Mutations in a minibinder against a phage portal protein

The target is a phage portal protein from Aneurinibacillus, or possibly one domain of it.

Target sequence: MIILQPGFEGAVRSKLGVSQKELPDSEINTPFLVDRAEADVIRRVPEYATLTDPLDKLNLQDAVITYIAMMIAPSMVRRLKYKVKTIDVSWEKEKVDWEAFAARLRDEYEGLICELTGYDSPLVGRIDVEPRNTL

Starting binder sequence: ELTEYLFVLFIQMKFDVSDVIEEVKDGDEDDGEELEELLEDIKEDLAFFLKYAGKFDEEIYEELRELFEEVAKENPPELEGIIELFEEVLEKS

All structures and outcomes described here are computed predictions, and none has been checked by experiment.

The first variant carries Q12D in helix 1 of the binder and L38I in helix 2, and its predicted affinity falls far below that of the starting design. In the starting complex, binder Gln12 rests against target Ser75 and Arg78, with a backbone hydrogen bond to the serine, while binder Leu38 lies on target Tyr82. The variant cannot be placed reliably on the target, so the loss cannot be traced to a contact. The starting design remains the reference, the best design so far and the one in which new mutations are made.

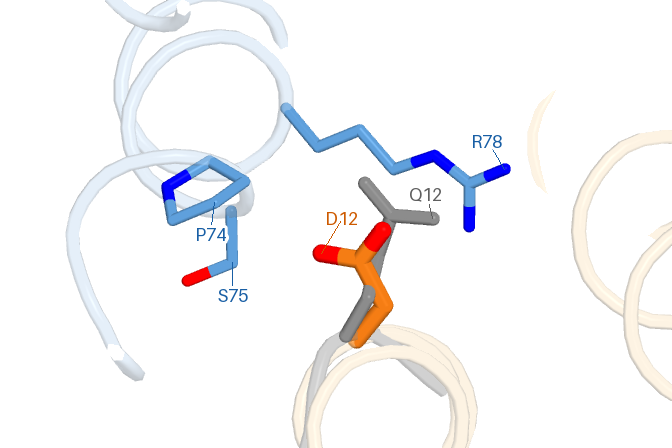
Binder mutation Q12D, with the old side chain in gray, the new one in orange, and target Pro74, Ser75 and Arg78 in blue. Dashes in these pictures mark polar contacts in a single prediction; the text counts only contacts that most of the models share.

I11W, Q12Y and D45W together are predicted to destabilize the complex greatly. In the reference, binder Ile11 touches target Met71, and Asp45 in helix 2 forms a salt bridge with target Arg78. Three bulky rings may crowd this surface, and tryptophan cannot replace the acid's charge, but no dependable binding mode emerges to confirm either idea.

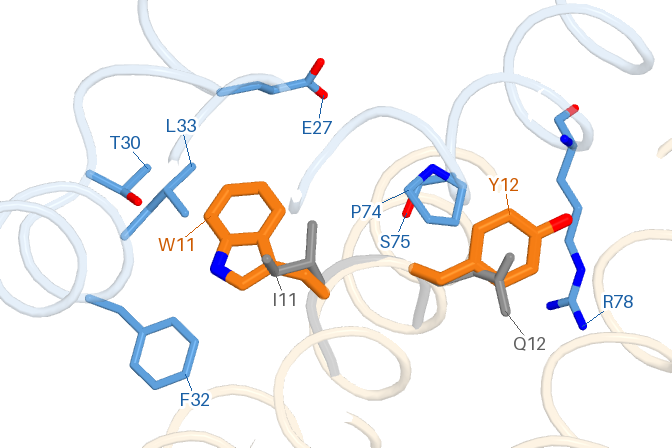
Q12Y and I11W, overlaid on the reference pose, with target residues including Phe32, Leu33, Ser75 and Arg78.

With L67S alone, in helix 3, predicted affinity rises. Neither leucine nor serine keeps in contact with the target. New contacts appear elsewhere, as binder Lys14, Ile60 and Glu63 meet target Thr30, Phe32 and Pro31, respectively. The effect seems indirect, perhaps a small adjustment of the helices. This variant becomes the reference.

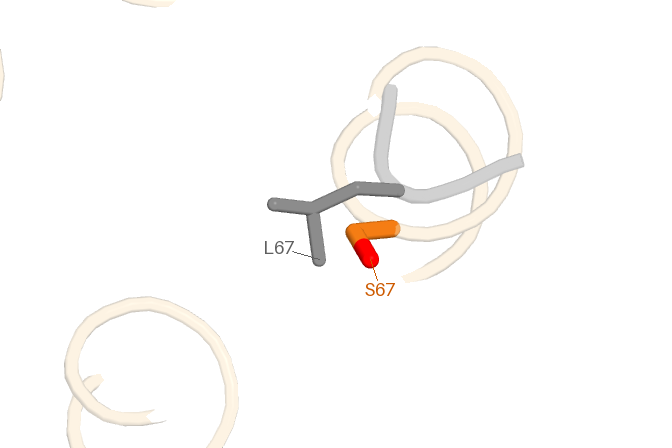
L67S, with the earlier binder overlaid on the new pose and no target residue near enough to draw.

Combining Q12D with D19Y, also in helix 1, lowers predicted affinity sharply. Binder Asp12 still lies against target Ser75 and Arg78 but lacks the backbone hydrogen bond. At binder position 19, a salt bridge with target Arg79 and an unfavorable approach to target Glu27 give way to packing against target Tyr82 and a hydrogen bond to its backbone. Binder Phe15 also leaves target Leu23, Ile72 and Ser75 for Arg78. This variant alone cannot separate the effects of the two mutations.

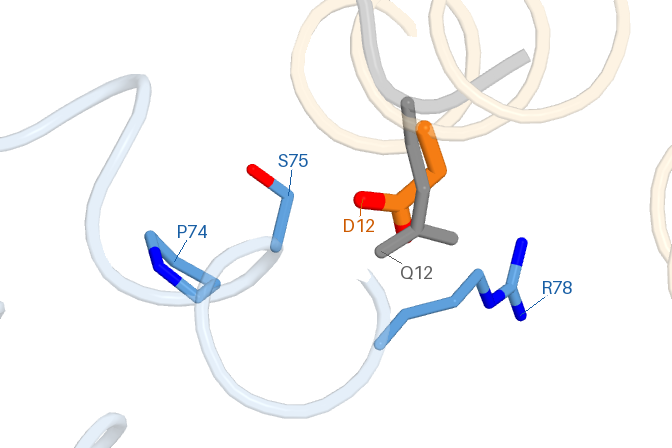
Q12D beside target Pro74, Ser75 and Arg78.

The set K14V, S18Q and E63S is predicted to destabilize the complex. In helix 1, Val14 keeps the lysine's contact with target Thr30, and position 18 only grazes target Glu27 before and after. The clearest change is in helix 3, where serine appears too short to maintain the glutamate's packing against target Pro31 and Phe32.

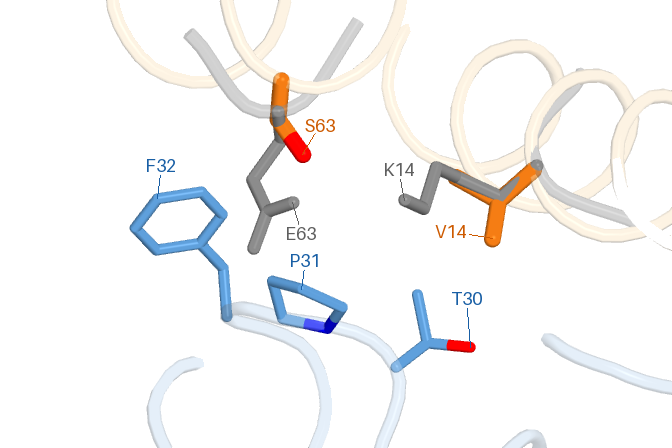
E63S and K14V with target Thr30, Pro31 and Phe32.

When F7V is paired with E34R, predicted affinity falls. Phe7, in helix 1, spans target Phe32, Leu33 and Arg36, whereas the smaller valine loses Leu33 and touches Met71 instead. In helix 2, Arg34 gains a hydrogen bond to the backbone of target Tyr82, but turns a salt bridge with target Lys85 into a meeting of like charges. Either the lost ring or the repulsion could contribute.

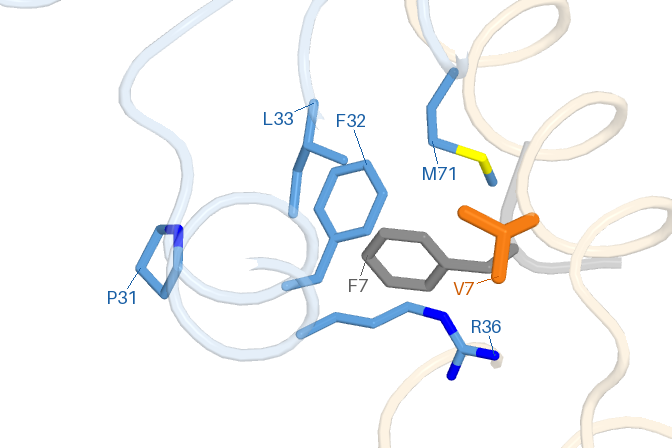
F7V among target Pro31, Phe32, Leu33, Arg36 and Met71.

Q12R with F15L brings a steep fall in predicted affinity. Phe15, in helix 1 of the reference, contacts target Leu23, Glu27, Ile72 and Ser75, a patch that leucine may cover less well. Arginine at binder position 12 would also put positive charge beside target Arg78. Both explanations are tentative, because the variant's placement on the target is uncertain.

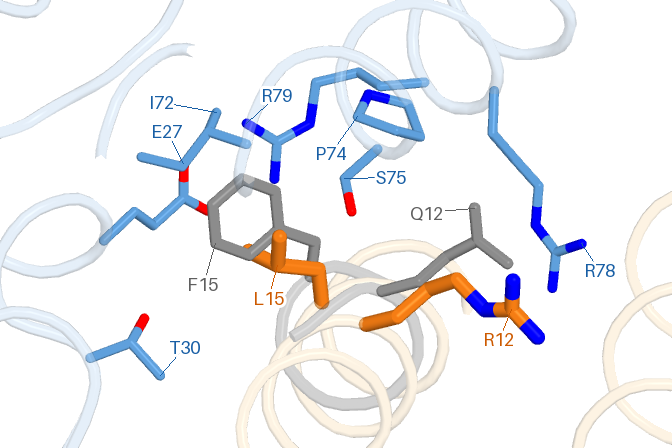
Q12R and F15L, overlaid on the reference pose, with target residues including Glu27, Ile72, Ser75 and Arg78.

F7D by itself is predicted to destabilize the complex severely. The aspartate forms a salt bridge with target Arg36 and touches Phe32 and Met71, but no longer meets Leu33. Binder Lys14 and Glu59 also lose their packing against target Thr30 and Phe32, respectively. An ion pair apparently cannot repay the loss of an aromatic ring and the cost of stripping water from a charge in largely nonpolar surroundings.

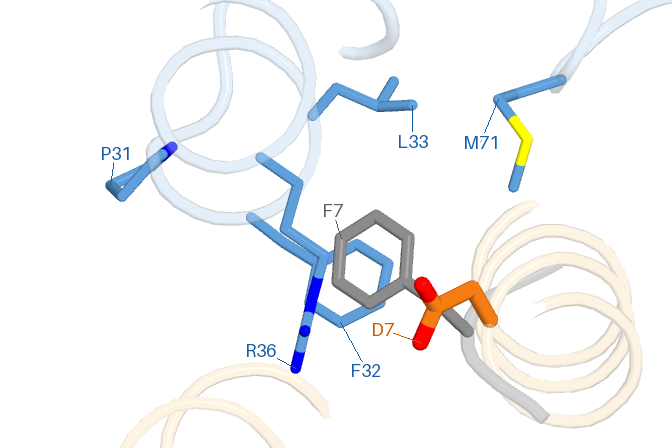
F7D with target Pro31, Phe32, Leu33, Arg36 and Met71.

For the variant with K14R, E22A and E63R, predicted affinity drops a long way. Binder Arg14 only brushes target Thr30 and Pro31, and Ala22 removes a salt bridge from helix 1 to target Lys83. Binder Arg63 keeps target Phe32 but loses Pro31. Removing two acids may be costly against such a basic surface, although no single cause is isolated.

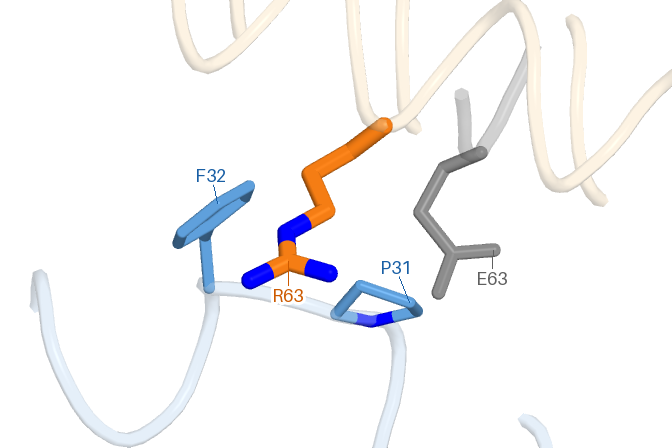
E63R next to target Pro31 and Phe32.

D16E, E37K and D45S together lower predicted affinity. Glu16 in helix 1 preserves the aspartate's salt bridge with target Arg78, and Lys37 in helix 2 adds a contact with target Tyr82. Binder Ser45, however, gives up another salt bridge to Arg78 and scarcely reaches it, which is a plausible source of the loss.

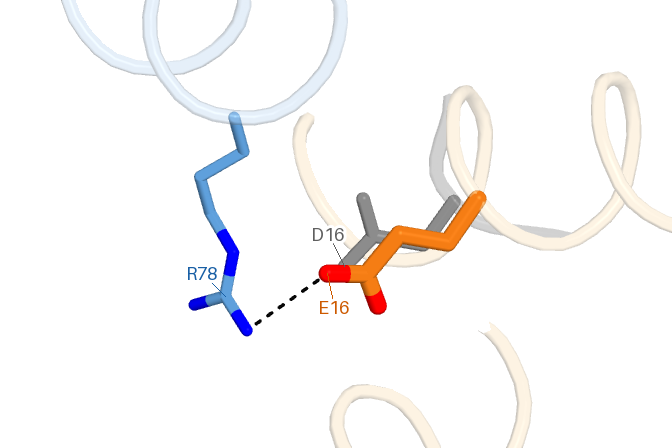
D16E with target Arg78.

A variant bearing F7H, L38M and I60N is predicted to destabilize the complex strongly. Binder Met38 lies on target Tyr82 as leucine does. Binder His7 retains target Arg36 but loses Phe32 and Leu33, and Asn60 in helix 3 all but loses the isoleucine's contact with Phe32. Two polar replacements thus retreat from the same hydrophobic patch, which probably accounts for much of the result.

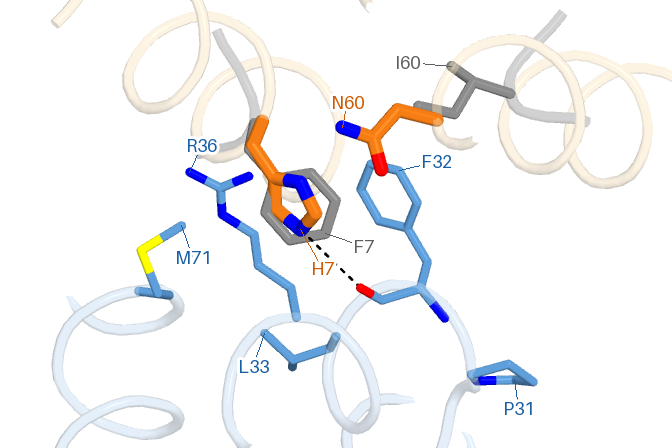
F7H and I60N near target Pro31, Phe32, Leu33, Arg36 and Met71.

T3Q, D19Y and E34I are together predicted to stabilize the complex. Position 3, in helix 1, remains at the fringe of target Arg36. Binder Tyr19 again lies against target Tyr82 and hydrogen bonds to its backbone, while removing an acid from near target Glu27. Binder Ile34 keeps contact with target Lys85 and adds Tyr82, which binder Phe15 now also touches. Enclosing this target ring may outweigh the lost salt bridges to Arg79 and Lys85.

All three mutations pass into the new reference. Since D19Y is tolerated here, Q12D becomes the likelier cause of the earlier loss when those two are paired. The backbone hydrogen bond from binder Gln12 to target Ser75 disappears here too, so that bond alone is unlikely to explain the loss.

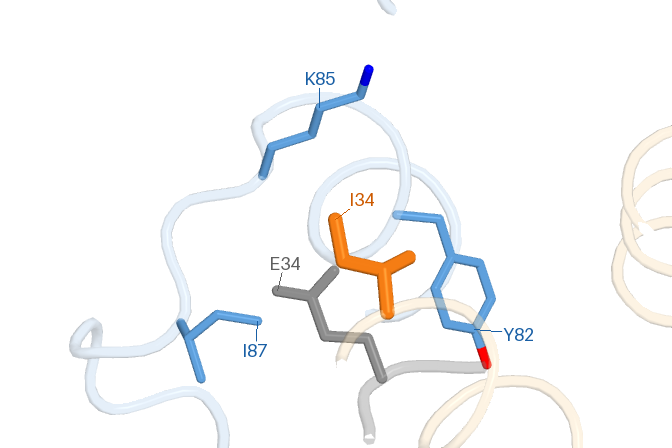
E34I with target Tyr82, Lys85 and Ile87.

With E1S and D45H, predicted affinity falls steeply. Position 1, at the binder's nonhelical tip, makes no lasting target contact in either form. Binder His45 loses the salt bridge to target Arg78, while binder Phe10 and Lys14 slip away from target Thr30. The missing negative charge at position 45 is the more likely cause.

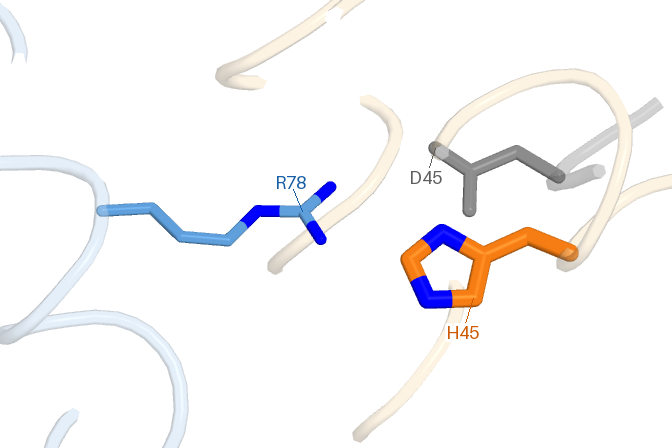
D45H and target Arg78, with the earlier binder overlaid on the new pose.

F10M and E23L, both in helix 1, raise predicted affinity. Binder Phe10 touches target Thr30, Pro31 and Phe32, whereas methionine keeps only Phe32, and position 23 has no persistent contact before or after. Binder Ile11 and Lys14 shift onto target Phe32 at the expense of neighboring residues, and binder Glu37 meets target Lys81. Closer packing around Phe32 may help, but the contacts do not clearly explain the gain. Both mutations are carried into the reference.

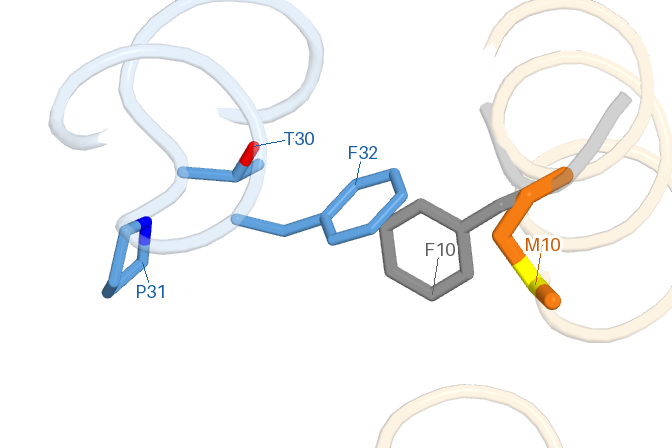
F10M beside target Thr30, Pro31 and Phe32.

Made alone in this new reference, F7D again causes a large fall in predicted affinity. Binder Asp7 pairs with target Arg36 and still touches Phe32, but gives up the ring's contacts with Leu33 and Met71. The same result in two backgrounds supports the inference that broad nonpolar packing matters more here than a salt bridge.

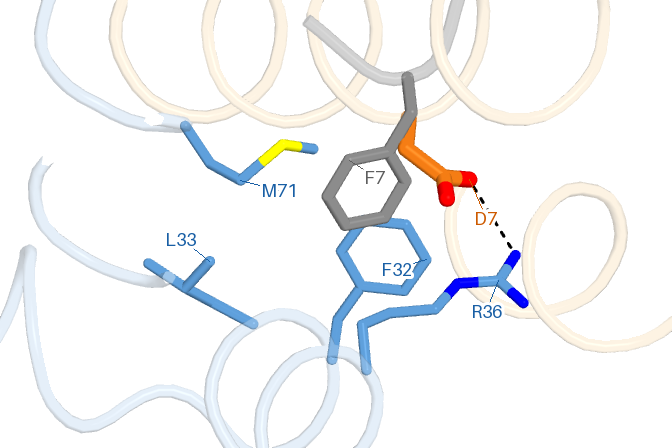
F7D with target Phe32, Leu33, Arg36 and Met71.

The combination of Q12D, E59I and E63S is predicted to destabilize the complex greatly. Binder Asp12 keeps the glutamine's neighbors, target Ser75 and Arg78. In helix 3, Ile59 exchanges a salt bridge with target Arg36 for packing against that residue and Phe32, and binder Asp57 takes over the ion pair. Binder Ser63 hardly reaches target Phe32, and binder Glu37 and Leu38 lose backbone hydrogen bonds with target Tyr82. The cost may be spread over several sites.

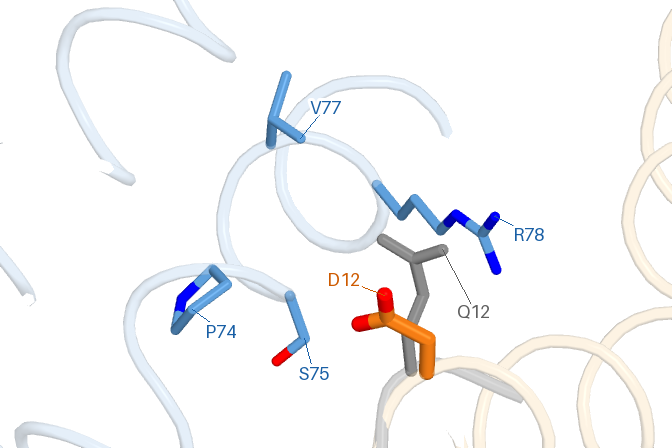
Q12D with target Pro74, Ser75, Val77 and Arg78.

On introducing Q12D, S18Q and D45H, predicted affinity falls sharply. Binder Asp12 now forms a salt bridge with target Arg78, while binder His45 replaces its own bridge to that arginine with a hydrogen bond and packing. Binder Gln18 only skims target Ser26, and binder Phe15 loses its contact with target Arg78. Moving the acid from position 45 to position 12 does not appear to be an equal exchange, and the reference stands.

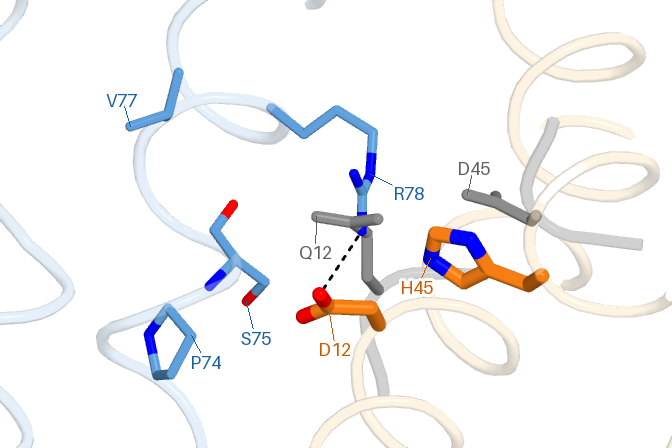
Q12D and D45H with target Pro74, Ser75, Val77 and Arg78.

The best design overall carries T3Q, F10M, D19Y, E23L, E34I and L67S. Its predicted affinity is far above that of the starting design, and its interface is modelled with confidence.

Final binder sequence: ELQEYLFVLMIQMKFDVSYVIELVKDGDEDDGEILEELLEDIKEDLAFFLKYAGKFDEEIYEELRESFEEVAKENPPELEGIIELFEEVLEKS

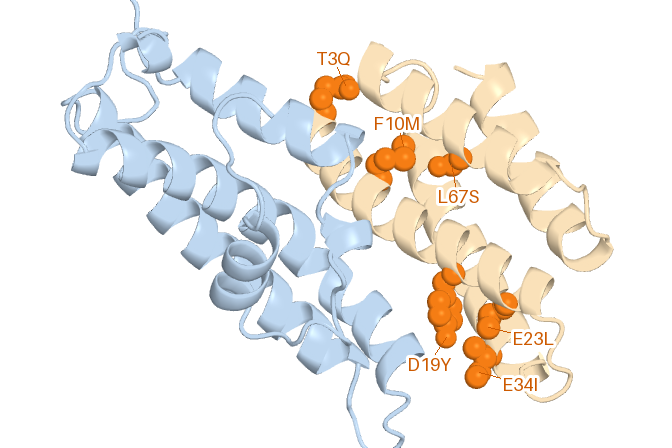
The whole final complex, with the target in pale blue, the binder in pale orange, and side chains that differ from the start as orange spheres.

The predictions favor a binder that covers target Phe32, Leu33 and Met71 with nonpolar side chains. Binder Phe7 has the most direct support, and Val8, Met10 and Ile11 extend that face, with Glu63 also reaching target Phe32. Around target Tyr82, the favored arrangement is aromatic and aliphatic packing from binder Tyr19, Ile34 and Leu38, although the first two improve the prediction only as part of a group. Target Arg78 is met by acids at binder positions 16, 41, 44 and 45, alongside neutral Gln12 and the ring of Phe15. Away from the interface, serine is preferred to leucine at binder position 67.

The predictions argue most directly against aspartate at binder position 7. They also disfavor every variant that otherwise replaces Phe7, changes Gln12, removes the charge of Asp45, or puts serine or arginine in place of Glu63, though each of those includes other mutations. On this target, a new salt bridge is not expected to help when it comes at the price of well-matched hydrophobic packing.